# Designing a minibinder against ribosomal protein bS6

This site asks a binder to cover exposed aliphatic and aromatic side chains while accommodating the charged groups scattered among them. It spans the strands and adjoining loops of bS6, a small ribosomal subunit protein from Candidatus Desantisbacteria.

Target sequence: MLRNYECVLVLDVVATDEEKEGIIQKIKEMLIQNQGEIEKVEEWGKRALAYSIKKKNEGNYLWLALKGNPELVKDMESYLKLNERILRHLILTRKVPAKIKIQKVKPKEMSANEQR

Starting design, a helical minibinder of 86 residues: GFEEYLRALRNFRGVEELKEFAKSKYPDLSDSQIDRLVEGTLRAFARILEKNPENPGKALYAAGIRTNPEIVEREFEKERERILNQ

The predicted pose of the binder on its target:
Amino acid sequence: MLRNYECVLVLDVVATDEEKEGIIQKIKEMLIQNQGEIEKVEEWGKRALAYSIKKKNEGNYLWLALKGNPELVKDMESYLKLNERILRHLILTRKVPAKIKIQKVKPKEMSANEQR
Amino acid sequence: GFEEYLRALRNFRGVEELKEFAKSKYPDLSDSQIDRLVEGTLRAFARILEKNPENPGKALYAAGIRTNPEIVEREFEKERERILNQ
């Protein structure tokens, strides 16, 4: 089934807006093929790095909340590794709290449960 | 869990870049001592992720571990003291 992930990307500051949007679009395409999705994109902007990466001392940070299957996440990691504009990536599983609406469960149905 | 987070932190240059930073700060430590320092530091970072399972990556960056060298250096110093006291 789908799992919840965070993906933090550190982009070279020379990456154009078009290159950034292309990266996000590629990730969307990979997820959609397997019923996944990007739930949220946060742009954290340019930030210093605690230590340099490829002689760079800063990067443009993106954070993504996403749903996907674990096998597709491995394909995502392969893509992210090979993209020269991406200085670092970190993909982590995360636990999302239960939604506030009522869930329906019907293993042996005999009772009514109508809220969502 | 802790082990999955530690594995993720070791992915894609994470160990080698932290090693280079540690060697720049402690040129007098042996390669073996640097390896231990980095491993202890990564384990400390993984504990932060474990304590914040809803948004572990945000918690790591909010703690300044990726953006503030002084915070990484403080963790290095804790681990260095453990190494030198053994």
């Amino acid at each position: 089934m789908l799992r919840n992930y965070e993906c933090v990307l550190v982009l070279d500051v020379v990456a154009t807006d078009e290159e950034k949007e292309g990266i996000i679009q590629k990730i969307k395409e990979m997820l959609i093929q397997n019923q996944g999705e990007i739930e949220k994109v946060e742009e954290w902007g340019k930030r210093a790095l605690a230590y340099s990466i490829k002689k760079k001392n800063e990067g443009n940070y993106l954070w993504l909340a996403l749903k996907g299957n674990p096998e597709l996440v491995k394909d995502m990691e392969s893509y992210l590794k090979l993209n020269e504009r991406i200085l670092r990536h970190l993909i982590l599983t995360r636990k999302v709290p239960a939604k506030i609406k009522i869930q329906k469960v019907k293993p042996k149905e005999m009772s009514a449960n109508e809220q969502r | 869990g802790f082990e999955e987070y530690l594995r993720a932190l070791r992915n894609f240059r994470g160990v080698e870049e932290l090693k280079e930073f540690a060697k720049s700060k402690y040129p007098d430590l042996s390669d073996s001592q640097i390896d231990r320092l980095v491993e202890g530091t990564l384990r400390a970072f993984a504990r932060i992720l474990e304590k914040n399972p809803e948004n572990p990556g945000k918690a790591l960056y909010a703690a300044g571990i990726r953006t503030n060298p002084e915070i990484v250096e403080r963790e290095f110093e804790k681990e260095r003291e453990r190494i030198l006291n053994q």

All structures and outcomes here are computed predictions that no measurement has verified.

At the start, binder helix 1 lies against target R88, H89, L90 and L92, and helix 2 meets target Y51. Helix 4 faces target E6, E42 and W44, with its flanking loops reaching target R94 and A50. Substitutions are always in the binder, and target residues are labelled as such.

## Helices 3 and 4

K51->E — predicted call: no difference from the starting design. Neither side chain makes a lasting target contact from this helix 3 position, which probably explains why reversing the charge matters so little.

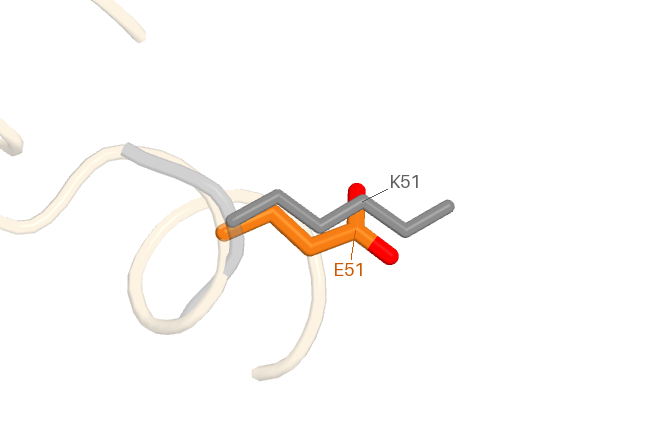
K51->E, with the old side chain gray and the new one orange; target residues, blue in close-ups, are too distant to appear here. Only one of the repeated predictions is pictured each time, with dashes for its possible hydrogen bonds; a bond that most other predictions lack is treated as absent in the text.

K58->Q has a predicted consequence for complex formation: a loss. Glutamine keeps the backbone hydrogen bond from helix 4 to target E6 and still rests against target W44 and W63, but the salt bridge to target E42 disappears. That charge pair is the likely advantage of lysine, which stays.

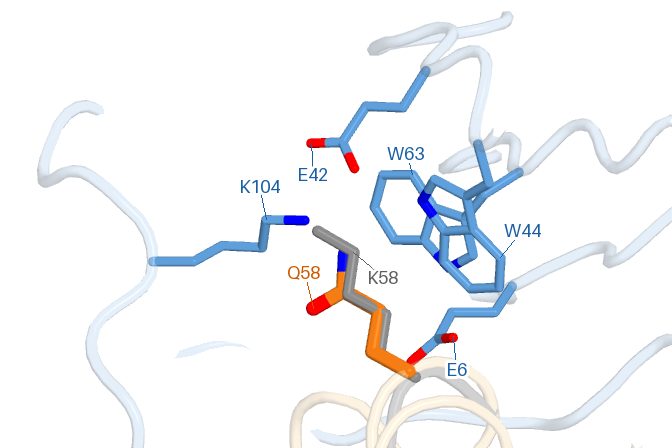
K58->Q with target E6, E42, W44 and W63.

Grafting Y61->F onto the best design so far leaves its modelled grip on the target about unchanged. This helix 4 ring still lies against target W44 and Y61 and now also meets target R47. The hydroxyl appears dispensable, but with nothing gained, tyrosine is retained.

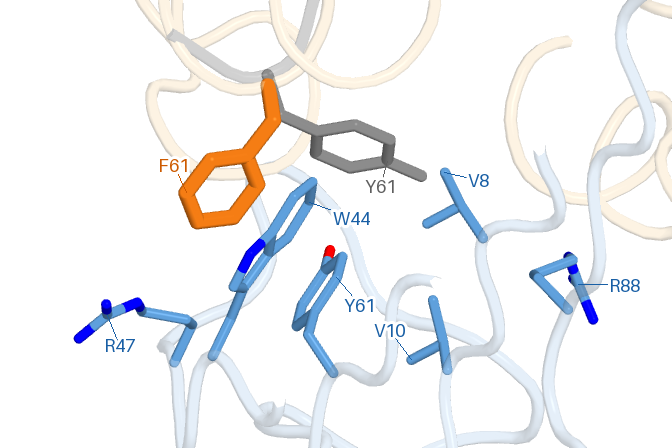
Binder Y61->F among target W44, R47 and Y61.

## Around target L92 and R94

Seemingly, the Y5->L variant's predicted affinity matches that of the best design so far. In helix 1, tyrosine covers target L92 and hydrogen-bonds to the backbone of target T93, whereas leucine only grazes target L92. Those contacts appear to contribute little, and the substitution is not kept.

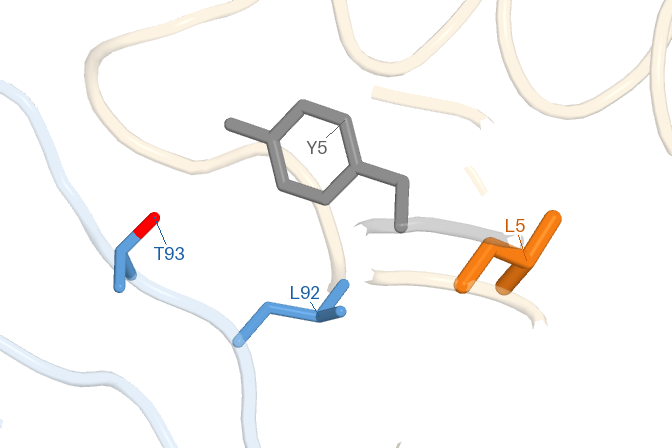
Y5->L beside target L92 and T93.

As a variant of the best design so far, N55->H is predicted to bind about equally well. This residue in the loop before helix 4 gives up its hydrogen bond to target R94 and merely brushes target E6, W63 and R94. Elsewhere, binder E4 gains contact with target T93. Asparagine stays.

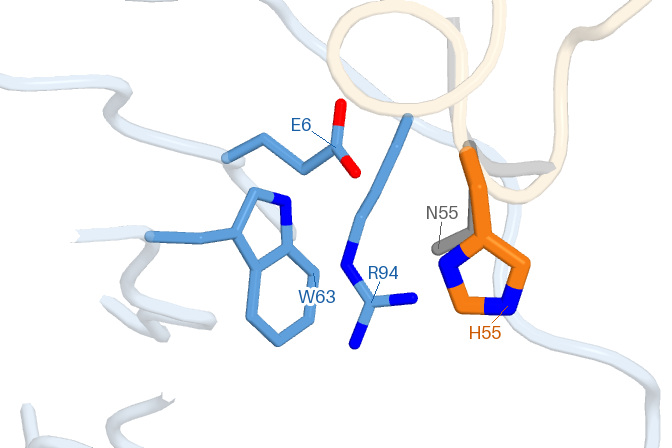
N55->H near target E6, W63 and R94.

E54->S — computed call: no difference. In the same loop, serine preserves the backbone hydrogen bond to target R94 and exchanges packing against target P97 for a hydrogen bond to the backbone of target K95. The exchange may be roughly even, and it is not carried forward.

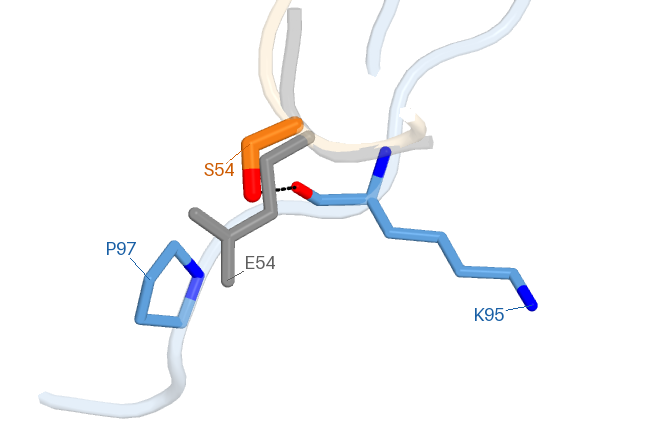
E54->S alongside target K95 and P97.

## The target loop around A50 and Y51

For F21->D, the predicted consequence for complex formation is a large loss. Phenylalanine in helix 2 rests against target Y51, but the aspartate variant cannot be placed reliably on the target, so its contacts cannot explain the result. A short, charged side chain with poor helix propensity may unsettle this particular design. The substitution is dropped.

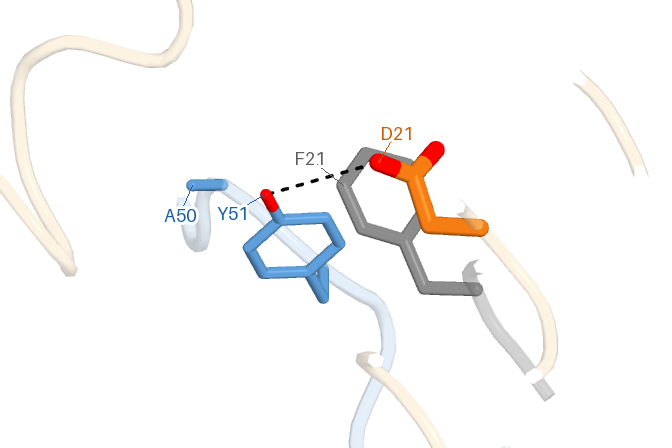
F21->D with target A50 and Y51.

Introducing L18->I leaves the expected grip on the target much the same. Both isomers contact target Y51 from helix 2, suggesting that the position tolerates a change in branching. The starting sequence remains the best design so far.

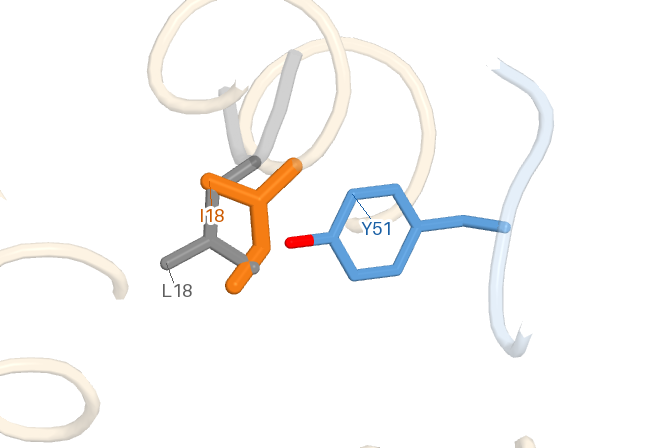
L18->I next to target Y51.

The R66->P variant's predicted affinity is higher than that of the best design so far. In the loop after helix 4, proline keeps the backbone-to-backbone hydrogen bond with target A50, loses the hydrogen bond to target Y51 and packs against target Y61. It also removes a positive charge from beside target R88.

Relief of repulsion, a stiffer loop or both could account for the gain, which comes even though binder Y5 loses its bond to target T93 and binder L9 its contact with target L90. P66 is carried forward.

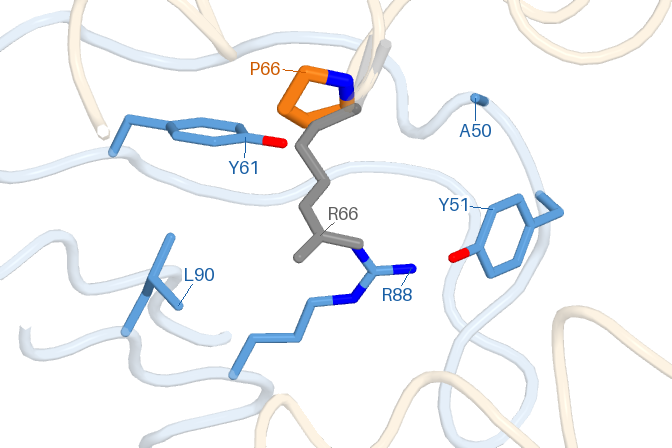
R66->P among target A50, Y51, Y61 and R88.

## The flanks of the interface

As a variant of the best design so far, now containing P66, N55->S is a weaker binder in the prediction. Serine loses the hydrogen bond to target R94 and only skims target E6, W63 and R94. Histidine gave up that bond without penalty, so its loss alone is an incomplete explanation. Here binder K58 also loses its backbone hydrogen bond to target E6, hinting at a disturbed start to helix 4. N55 is kept.

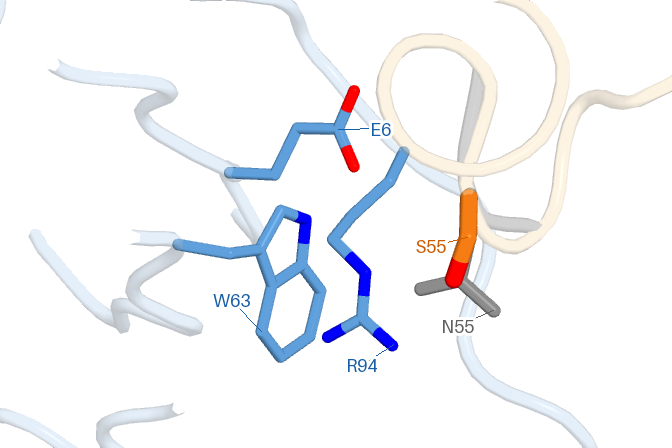
N55->S near target E6, W63 and R94.

V72->I — predicted call: no difference. Either side chain in helix 5 scarcely reaches target A50. Binder Y5 and L9 recover their contacts with target T93 and L90, and binder R13 hydrogen-bonds to the backbone of target L80, while binder T67 leaves target R47. These shifts bring no evident net benefit, and valine stays.

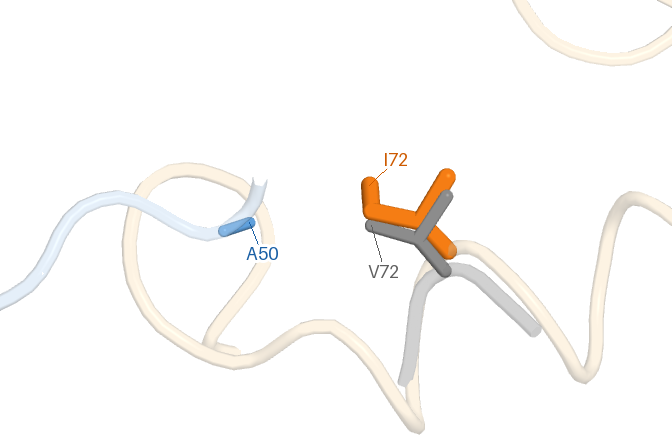
V72->I beside target A50.

The modelled consequence of E17->H for complex formation is a loss. Histidine in helix 2 keeps contact with target Y51 and adds target I53. Meanwhile binder T67 moves from target R47 to A48, and binder K58 loses its backbone hydrogen bond to target E6. Those changes may contribute, as may removing an acid from a basic neighbourhood. Glutamate is retained.

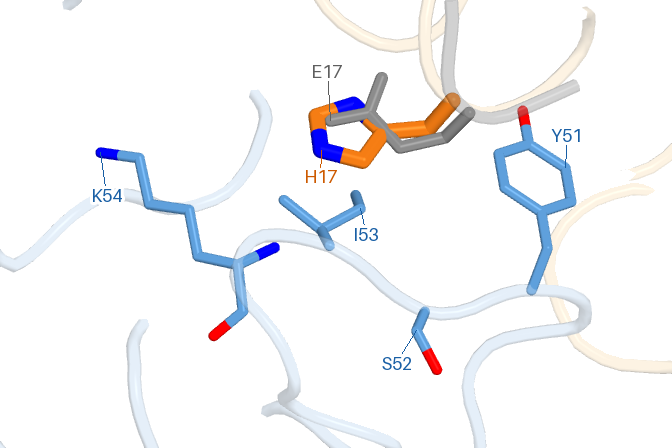
E17->H with target Y51, S52, I53 and K54.

## Helices 1 and 2

Grafting R13->L onto the best design so far greatly improves its predicted grip on the target. Arginine in helix 1 sits near the like charge of target K54; with leucine, that pairing is gone and the backbone hydrogen-bonds to target Y51. Binder N11 gains a backbone hydrogen bond to target R88, and binder F12 reaches target V8 and V10, although binder E4 loses a hydrogen bond to target T93.

Removing the repulsion plausibly lets this end of the helix settle onto the strands, since the new packing comes from the neighbouring phenylalanine. L13 is carried forward with P66.

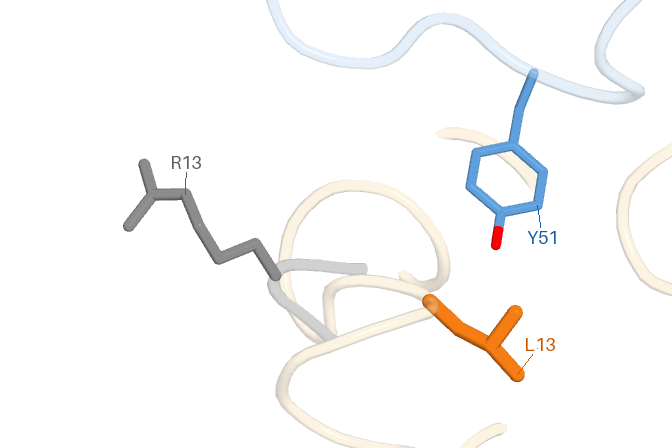
R13->L beside target Y51, with the old binder laid onto the new pose.

The A8->D variant's computed affinity seems the same as that of the best design so far. Alanine in helix 1 lightly brushes target L90 and L92, while aspartate rests more fully against target L92. A carboxylate probably gains little from a nonpolar partner, and alanine stays.

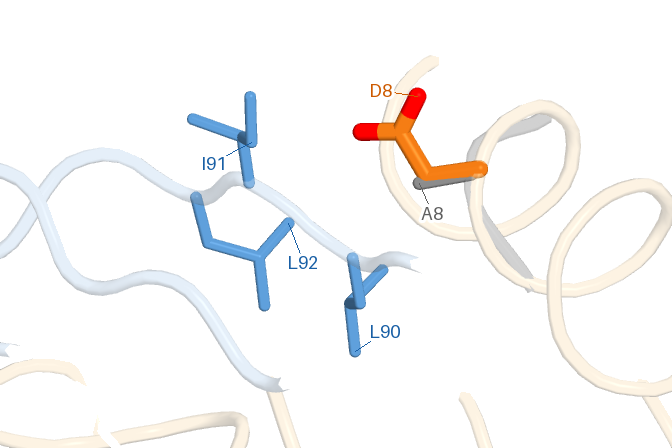
A8->D with target L90, I91 and L92.

As a variant of the best design so far, Y5->H is expected to be an equally effective binder. Both rings lie against target L92. Together with the leucine result, this suggests a permissive position. Tyrosine is retained.

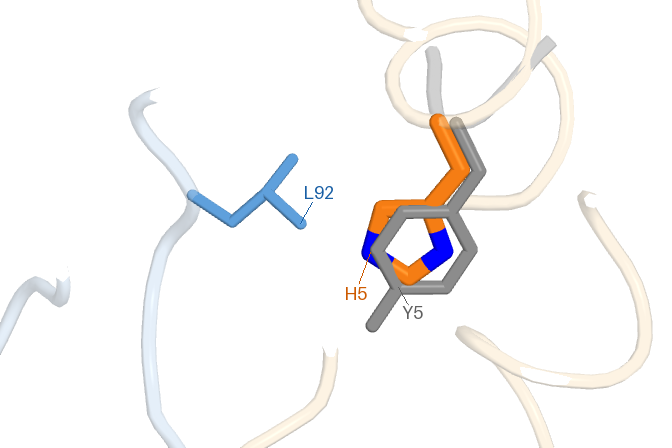
Y5->H next to target L92.

F21->P — modelled call: no difference. Proline maintains contact with target Y51, despite lacking an aromatic ring and tending to disrupt helices. Phenylalanine stays, but appears unnecessary in a design carrying L13 and P66.

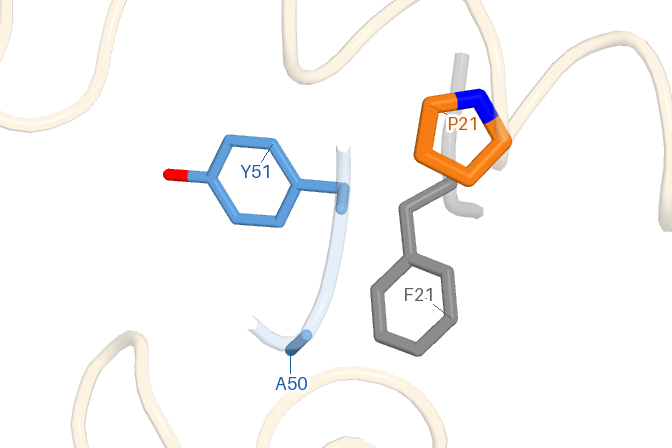
F21->P with target A50 and Y51.

For L13->F, the predicted effect on complex formation is a loss. Phenylalanine keeps the backbone hydrogen bond to target Y51 and adds packing against it. However, binder P66 shifts from target Y51, which it contacts in the best design so far, to target Y61, and binder N11 loses its backbone bond to target R88. The larger ring may displace a better arrangement, so leucine is kept.

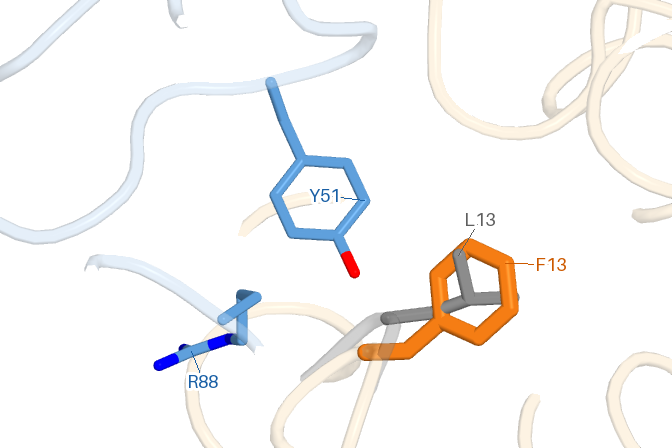
L13->F near target Y51 and R88.

Placing F21->E in the best design so far leaves its computed grip about unchanged, and the variant is not adopted. Glutamate, like phenylalanine, lies against target Y51, and binder V72 gains packing against target A50.

Negative charge alone therefore does not explain the aspartate result, and the tolerance of proline argues against helix propensity alone. Aspartate was tried without L13 and P66, which may make the interface more forgiving, but no variant separates that possibility from a difference between the side chains.

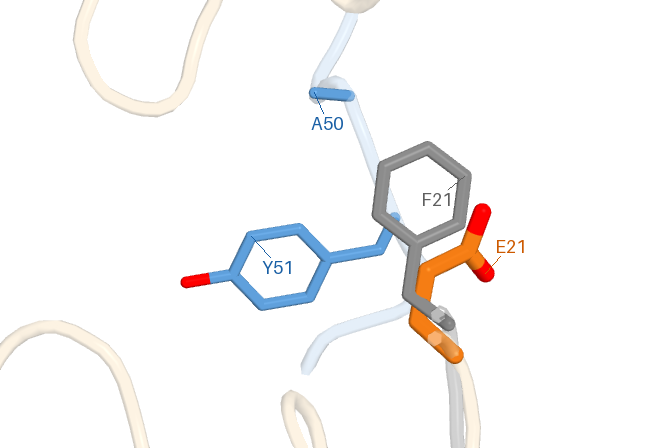
F21->E with target A50 and Y51.

## The interface as a whole

The best design overall combines R13->L and R66->P. It is predicted to bind far better than the starting design, and its interface is modelled with confidence.

Final sequence: GFEEYLRALRNFLGVEELKEFAKSKYPDLSDSQIDRLVEGTLRAFARILEKNPENPGKALYAAGIPTNPEIVEREFEKERERILNQ

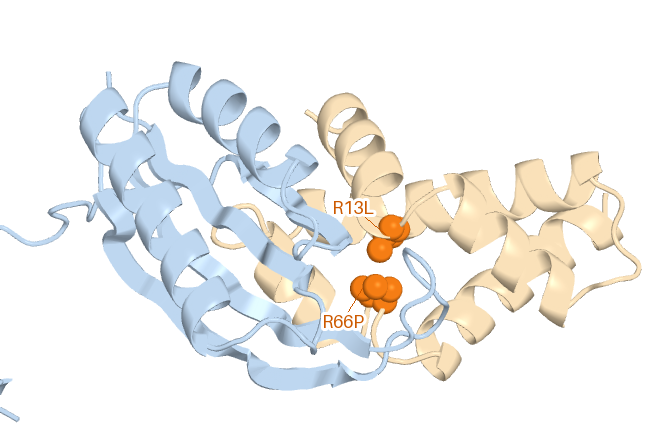
The final complex, with the target pale blue, the binder pale orange and the side chains from R13->L and R66->P as orange spheres.

The predictions favor a binder that keeps arginine away from target K54 and R88. Leucine suits binder position 13 better than arginine or bulky phenylalanine, and proline suits position 66 while preserving the backbone bond to target A50. In this arrangement, binder F12 covers target V8, V10 and L90, though no variant tests that residue directly.

Complementary charges also appear worth keeping: binder K58 pairs with target E42, and in the final model binder E17 pairs with target R88. Binder position 55 favors asparagine over serine, with histidine tolerated in the starting design. Binder positions 5, 8, 18, 51, 54, 61 and 72 accept the substitutions tried without benefit. Position 21 accepts phenylalanine, proline or glutamate against target Y51 once L13 and P66 are present, but the one prediction for aspartate there argues for avoiding it.